Q: What is the target, and where is the site?

A: It is arsenate reductase from Pseudomonadota, and the site is made largely of loops, with an adjoining stretch of helix. All structures and binding effects here are computed, not measured.

Q: The target sequence is: MNILFICTHNRCRSILCEAITNDFNDPRIKAYSAGSQPAGVVHPLSLKYLAARGIATNNLRSQSWDDFADIDIAITVCDSAAGESCPLWLGNSPKVHWGLSDPSKLEGSESELEAAFNTCIDSIQARIKALLALDIESLSKTDLIAALKQIHQDVNGSAS

The helical minibinder starts as: QTRREQVRERLKRLIRIMEERGGDEVYLHHAKIYLDNLDNGFKDNETFLDVMMEFIEIAEEEQ

In silico complex, binder last:
């Protein structure tokens, strides 16, 4: 199953989602990331804090969503609850929204930024763990979409 | 000299320093990708150059 994580610039949140999902090495899922307006440079703190956890970074790119076909599910990760504009995915796949706060936009000390990145990474890991605990190959597309929405609600409710 | 050319020269210098000193391998790998993107005509706009400079400055501090 091919999952595309989407944000506007493809520098931070969508990069983290791709890297973390693939780090589980589950053969049922392959993750990608893209932007509607890719910046062309992955955020250096995304690379730093992924590498600090031993998560592979060498294939991460800030790239256009126009380069992707054969996506089974698109997941948008913009923080629409904070008023961030979210790109409209027009591909043939269903889409789910996993709004995430952007740790790269935090104005704070180095240790505050590190904590924000680690919180974001932990939230993503919890989401992917919950996804991989499902019998995803037996779920209908409708049930999988519902389960993905429920994972987002459960993780956000726990992190309040 | 254009801003793009100035950013490119800064990036080449960063790469040279990291290769000489055994700098952070993750940043070195990505810096080389970004240099190739500059050479292959990634869209020249202020956002791209701004995020490139941010990368260079952070990578310099981490060395």
């Amino acid at each position: 199953m091919n999952i595309l994580f989407i944000c506007t610039h493809n520098r931070c949140r969508s990069i983290l989602c791709e890297a973390i999902t693939n780090d589980f090495n589950d053969p049922r899922i392959k993750a990608y990331s893209a932007g509607s307006q890719p910046a062309g440079v992955v955020h250096p703190l995304s690379l730093k804090y992924l590498a600090a956890r031993g998560i592979a970074t060498n294939n991460l790119r800030s790239q256009s969503w126009d380069d992707f076909a054969d996506i089974d599910i698109a997941i948008t990760v913009c923080d629409s609850a904070a008023g961030e504009s979210c790109p409209l995915w027009l591909g043939n796949s269903p889409k789910v929204h996993w709004g995430l706060s952007d740790p790269s936009k935090l104005e704070g000390s180095e240790s505050e930024l590190e904590a924000a990145f680690n919180t974001c990474i932990d939230s993503i890991q919890a989401r992917i763990k919950a996804l991989l605990a499902l019998d995803i190959e037996s779920l209908s597309k409708t049930d999988l979409i519902a389960a993905l929405k429920q994972i987002h609600q459960d993780v956000n409710g726990s992190a309040s | 000299q254009t801003r793009r050319e100035q950013v490119r020269e800064r990036l080449k210098r960063l790469i040279r320093i990291m290769e000489e000193r055994g700098g952070d391998e993750v940043y070195l790998h990505h810096a080389k990708i970004y240099l190739d993107n500059l050479d292959n005509g990634f869209k020249d706009n202020e956002t791209f150059l701004d995020v490139m400079m941010e990368f260079i400055e952070i990578a310099e501090e981490e060395q």

The first candidate swaps binder Val51 to Leu and Glu54 to Lys. What happens?

A: Val51 rests against target Arg11, Ala39 and Val41, and Glu54 forms a salt bridge with that arginine. Predicted binding is much weaker. Leucine trades target Ala39 for His43, and lysine only grazes target His43 and Pro44. A positive charge near Arg11 may be unwelcome, though the swaps are not separated.

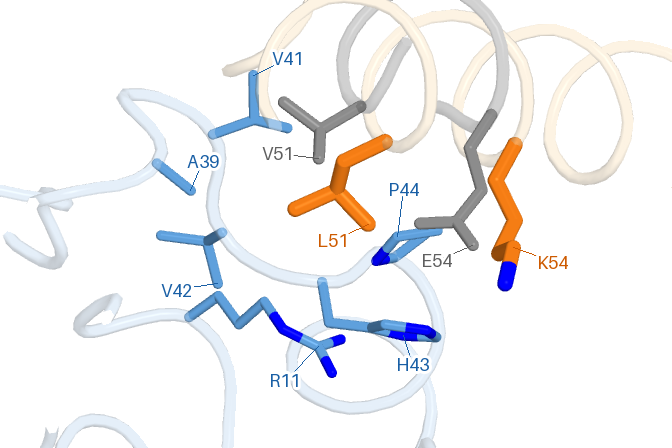
Val51 to Leu and Glu54 to Lys near target Arg11 and Val41, with old side chains gray, new ones orange and target residues blue. Each close-up shows one of several predicted models, with close polar atoms joined by dashes; the text counts only contacts that most of the models share.

Q: What about His30 to Asn with Val51 to Leu?

A: Binder His30 touches target Leu47 and hydrogen bonds to the backbone of target Thr57. The pair is expected to reduce affinity sharply. The binder cannot be placed reliably, so its new contacts are unknown.

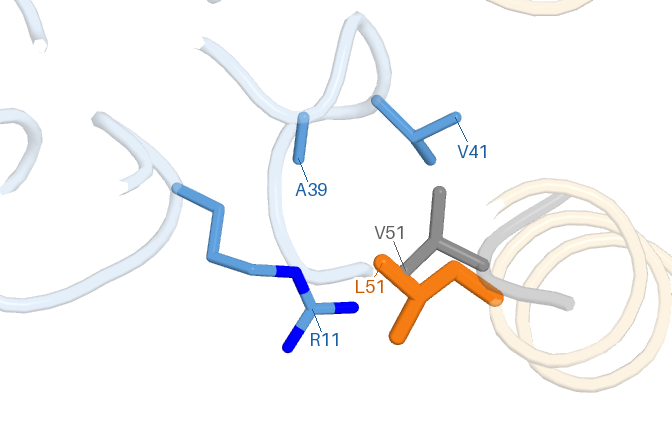
Val51 to Leu beside target Arg11, Ala39 and Val41.

Q: And Tyr27 to Ile, in the binder's second helix?

A: Tyrosine lies against target Pro44 and Leu47, hydrogen bonding to the proline's backbone. The modelled interaction gets far weaker. Isoleucine keeps the nonpolar contacts but has no hydroxyl, suggesting that the bond matters.

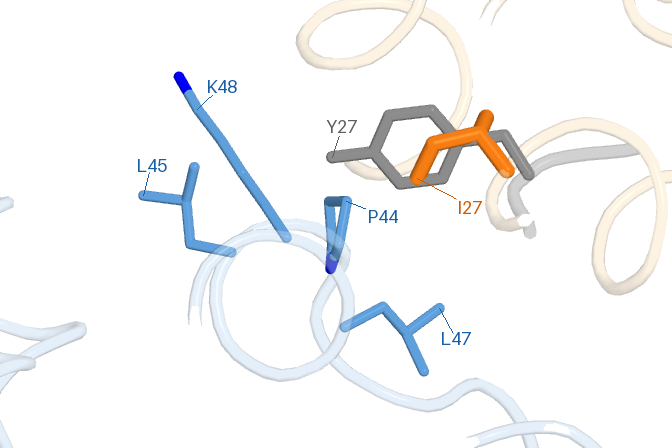
Tyr27 to Ile beside target Pro44 and Leu47.

Q: What does His30 to Asn do alone?

A: Replacing this neighbor of target Leu47 and Thr57 is computed to be highly unfavorable, and no dependable pose emerges. Asparagine can hydrogen bond, but probably lacks the ring's reach and packing surface.

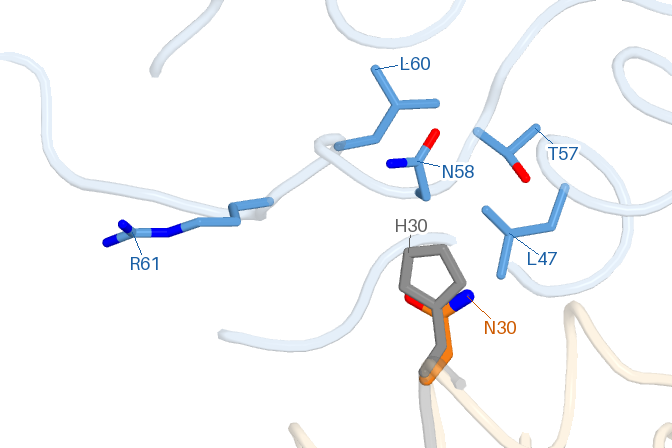
His30 to Asn near target Leu47 and Thr57.

Q: Suppose His30 to Asn comes with Phe48 to Ile?

A: Binder Phe48 covers target Gly40 and Val41. Predicted binding is again much weaker, with the placement uncertain. The asparagine could account for that alone, so this says little about isoleucine.

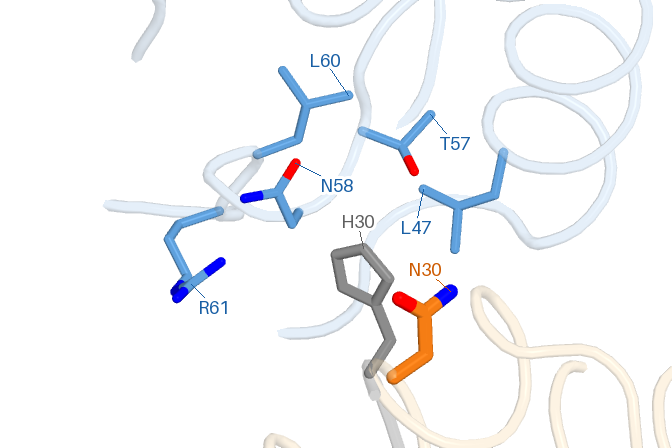
His30 to Asn, overlaid on the earlier pose, near target Leu47 and Thr57.

Q: How about Arg3 to Tyr with Val51 to Leu?

A: Arg3, in the binder's first helix, has no lasting target contact, while Val51 meets target Arg11, Ala39 and Val41. The modelled interaction gets weaker. Tyrosine finds no steady partner either, and leucine loses Val41. That loss may be responsible, but an indirect effect of tyrosine remains possible.

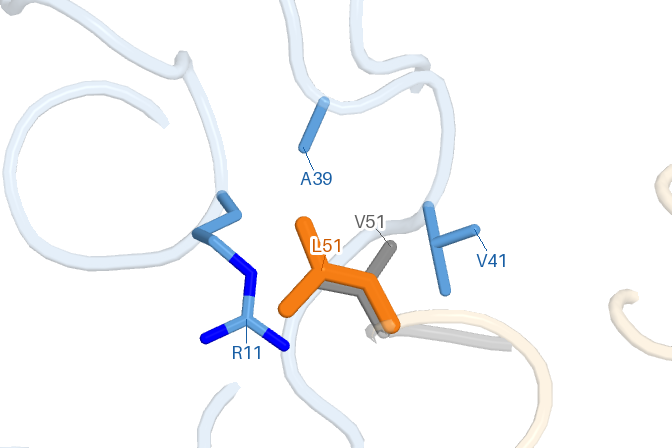
Val51 to Leu facing target Arg11, Ala39 and Val41.

Q: And His30 to Asn with Glu54 to Lys?

A: The original residues bond to target Thr57 and Arg11, respectively. This candidate is expected to reduce affinity greatly. It yields no trustworthy arrangement, just as with the asparagine alone.

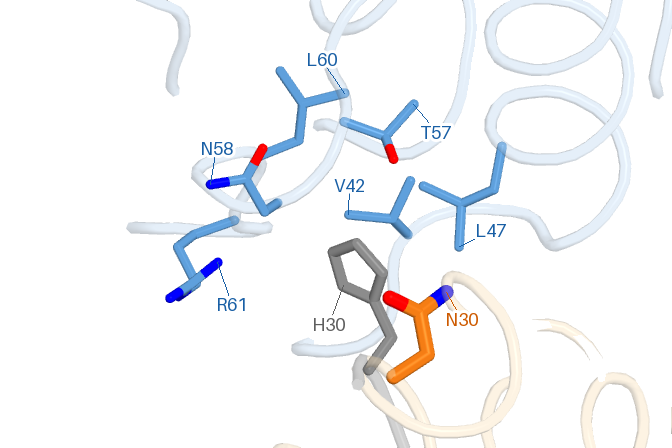
His30 to Asn, overlaid on the earlier pose, beside target Leu47, Thr57 and Leu60.

Q: What if His30 goes to Phe?

A: Histidine offers both packing against target Leu47 and the bond to Thr57. The swap is computed to be unfavorable. Phenylalanine touches target Leu47, Thr57, Asn58 and Leu60 but cannot make that bond, and binder Ile33 leaves target Arg61. Broader packing apparently does not replace the polar contact.

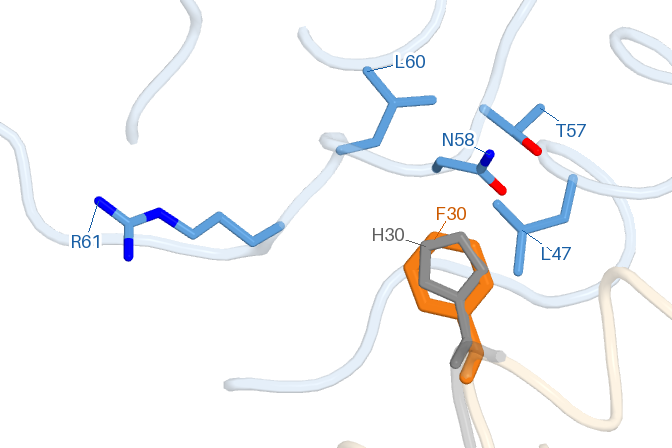
His30 to Phe among target Leu47, Thr57, Asn58 and Leu60.

Q: What comes of Tyr34 to Val with Val51 to Trp?

A: Binder Tyr34 touches target Val41 and bonds to the backbone of Val42; binder Val51 sits by target Arg11, Ala39 and Val41. Predicted binding is stronger, and both swaps carry forward in the best design so far.

Valine keeps the Val41 contact without the bond, while tryptophan adds target His9. Binder His30 gains target Leu60, binder Phe42 gains target Pro38, and binder Asn37 bonds to the backbone of target Gly40, though binder Met52 loses target Val41. Shrinking one side chain and enlarging another may seat the binder better, but neither earns the credit alone.

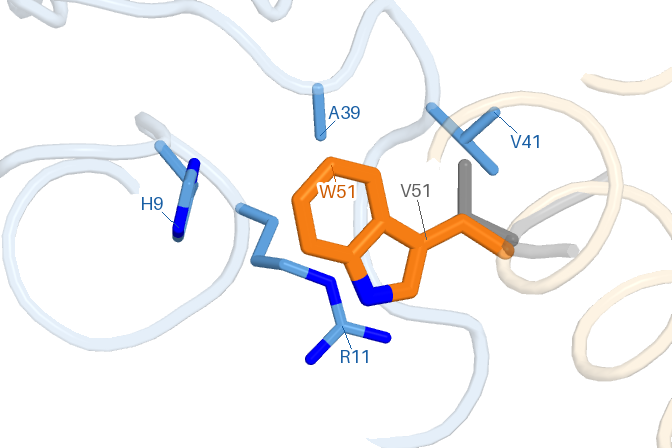
Val51 to Trp beside target His9, Arg11, Ala39 and Val41.

Q: On this new background, what does His30 to Asn do?

A: Histidine now touches target Leu47 and Leu60 while bonding to Thr57. The modelled interaction gets much weaker. Asparagine retains only Leu47, which binder Val26 also picks up, and binder Trp51 loses target Val41. The smaller side chain seems unable to span this patch.

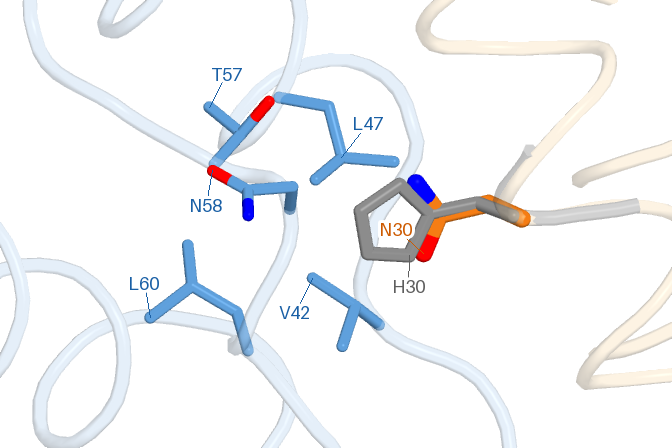
His30 to Asn near target Leu47, Thr57 and Leu60.

Q: And Val26 to Asn with Phe48 to Tyr?

A: Val26 only brushes target Leu47, Ala51 and Thr57, while Phe48 lies on target Gly40 and Val41. The pair is expected to reduce affinity. Asparagine hydrogen bonds to Thr57 and the Leu47 backbone, but tyrosine merely skims target Pro38 and Ala39. Lost packing may outweigh the new bonds, which must compete with water.

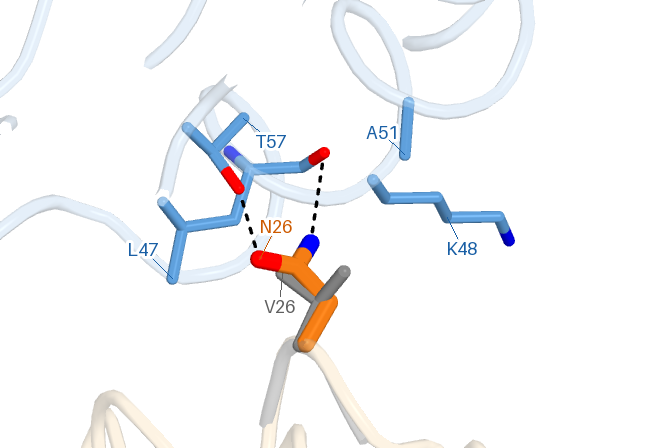
Val26 to Asn near target Leu47, Ala51 and Thr57.

Q: What about Phe42 to His with Trp51 to Leu?

A: Phe42, in a binder loop, covers target Pro38, Ala39 and Gly40; Trp51 meets target His9, Arg11, Ala39 and Val41. Predicted binding is about the same, so neither swap is kept. Histidine holds Ala39 and Gly40, and leucine holds Ala39 and Val41, which apparently suffices.

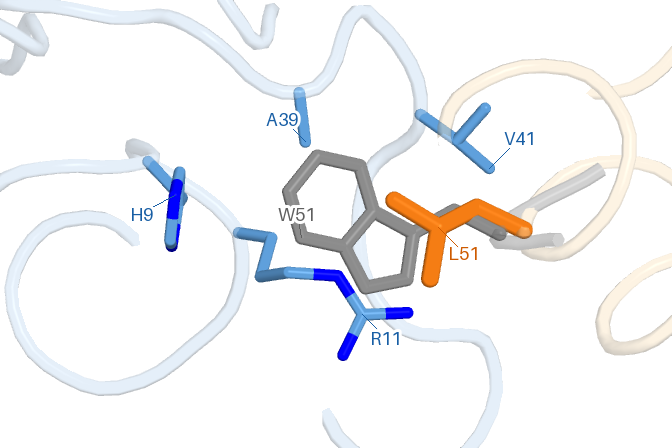
Trp51 to Leu beside target His9, Arg11, Ala39 and Val41.

Q: Suppose His30 and Glu54 both go to Tyr?

A: His30 spans target Leu47, Thr57 and Leu60, and Glu54 pairs with target Arg11. The candidate is computed to be strongly unfavorable. Binder Tyr30 bonds to the backbones of Thr57 and Leu60, while binder Tyr54 leans on target His43 and Pro44. However, binder Tyr27, Ile33 and Trp51 lose target Leu47, Arg61 and Val41, respectively. The added bulk may disturb the wider fit.

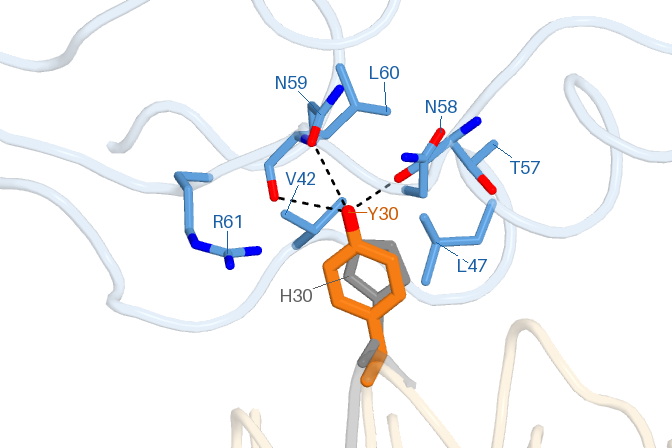
His30 to Tyr among target Val42, Leu47, Thr57 and Leu60.

Q: And Glu54 to Leu by itself?

A: This replaces the salt bridge partner of target Arg11. Expected affinity is essentially unchanged, and glutamate stays. Leucine hardly reaches target Arg11, His43 and Pro44, so the bridge looks dispensable here.

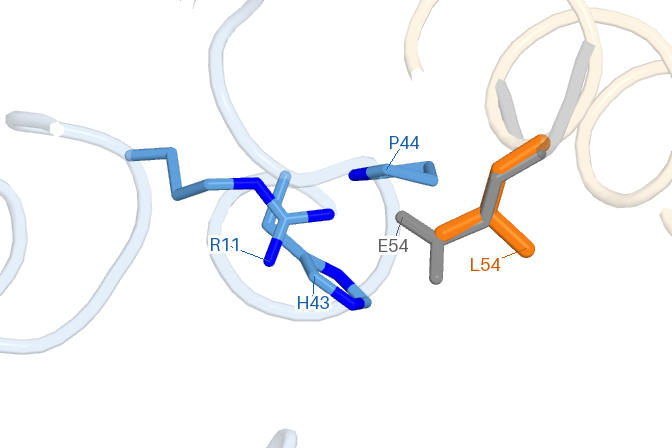
Glu54 to Leu near target Arg11, His43 and Pro44.

Q: How does Tyr27 to Ala with His30 to Ile fare?

A: Both rings touch target Leu47, and they bond to the target backbone at Pro44 and Thr57, respectively. Predicted binding is far weaker, with no reliable pose. Neither replacement side chain can hydrogen bond, a plausible cause.

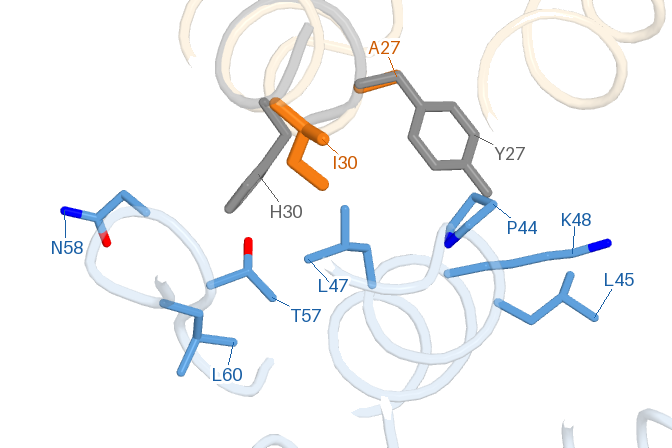
Tyr27 to Ala and His30 to Ile, overlaid on the earlier pose, near target Pro44, Leu47 and Thr57.

Q: What about Val34 to His with Phe42 to Glu?

A: Val34 touches target Val41, and Phe42 lies along target Pro38 through Gly40. The modelled interaction gets weaker. Histidine keeps Val41, but glutamate makes no lasting contact. Binder Lys43 bonds to the Pro38 backbone, and binder Met52 regains Val41. A carboxylate probably suits this uncharged stretch poorly, although histidine may contribute.

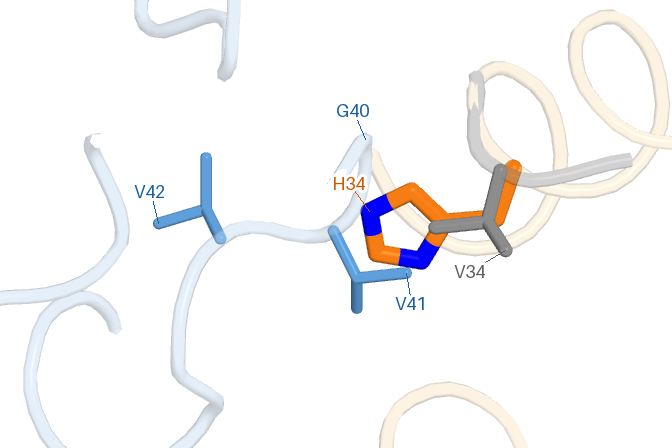
Val34 to His beside target Gly40, Val41 and Val42.

Q: And Phe48 to Ile alone?

A: Phenylalanine rests on target Gly40 and Val41. The swap is expected to enhance affinity and becomes part of the best design so far. Isoleucine touches target Ala39 instead, while Val41 gains binder Met52 and loses binder Trp51. The smaller, branched side chain may fit the loop better, though the contacts alone do not explain the gain.

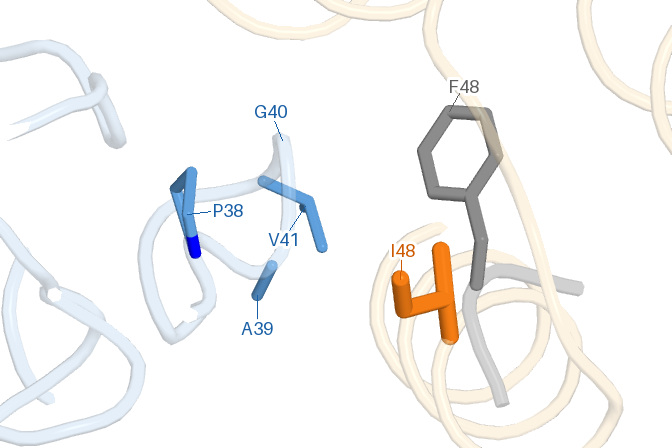
Phe48 to Ile beside target Ala39, Gly40 and Val41.

Q: With that in place, what does Trp51 to Leu do?

A: Tryptophan now contacts target His9, Arg11 and Ala39. Predicted binding holds roughly level, so tryptophan stays. Leucine reaches the same residues, while binder Val26 gains target Leu47 and binder Met52 gains target Gly40. The large ring seems unnecessary in this setting.

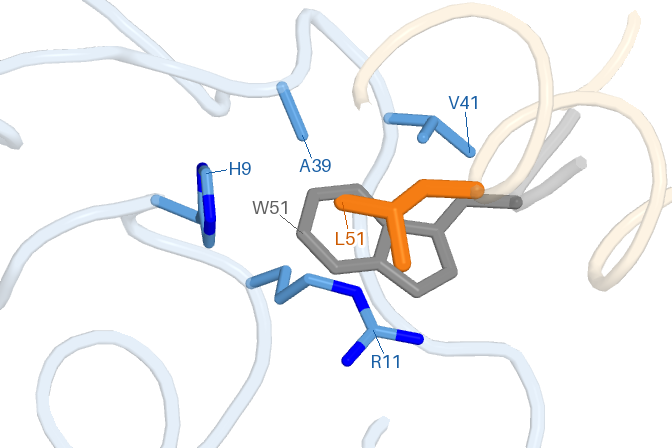
Trp51 to Leu facing target His9, Arg11 and Ala39.

Q: Which design is best overall?

A: It carries Tyr34 to Val, Phe48 to Ile and Val51 to Trp, with stronger predicted binding than the start and a confidently modelled interface. Its sequence is: QTRREQVRERLKRLIRIMEERGGDEVYLHHAKIVLDNLDNGFKDNETILDWMMEFIEIAEEEQ

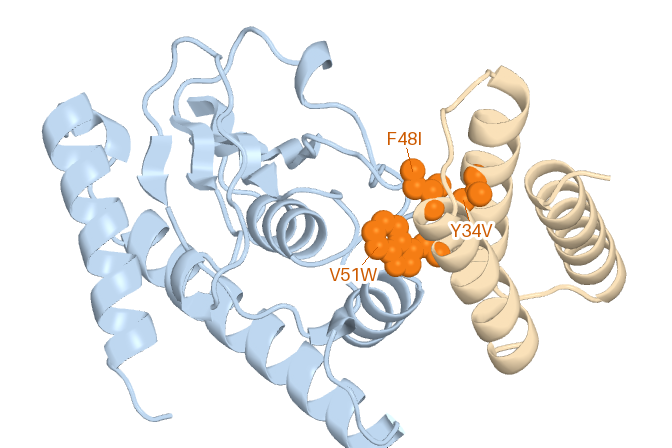
The final complex, with the target pale blue, the binder pale orange and the side chains changed from the start as orange spheres.

Q: So what does this target want from a binder?

A: The predictions favor binder Tyr27 and His30, whose rings pack around target Leu47 while bonding to the target backbone. Binder His29 and Asn37 add further backbone bonds. Along the target stretch from Pro38 to Pro44, they favor largely nonpolar binder side chains: Val34, a ring at 42, Ile48, and Trp or Leu at 51 when Val34 is present, supported by Met52, Phe55 and Ile58. Binder Glu54 can give way to leucine, while the salt bridge from binder Glu62 to target Lys48 is untested.

The predictions argue against replacing binder Tyr27 or His30, even when the replacement touches more of the target. Less certainly, since the evidence comes from paired swaps, they disfavor glutamate at binder position 42, tyrosine at 48 and lysine at 54.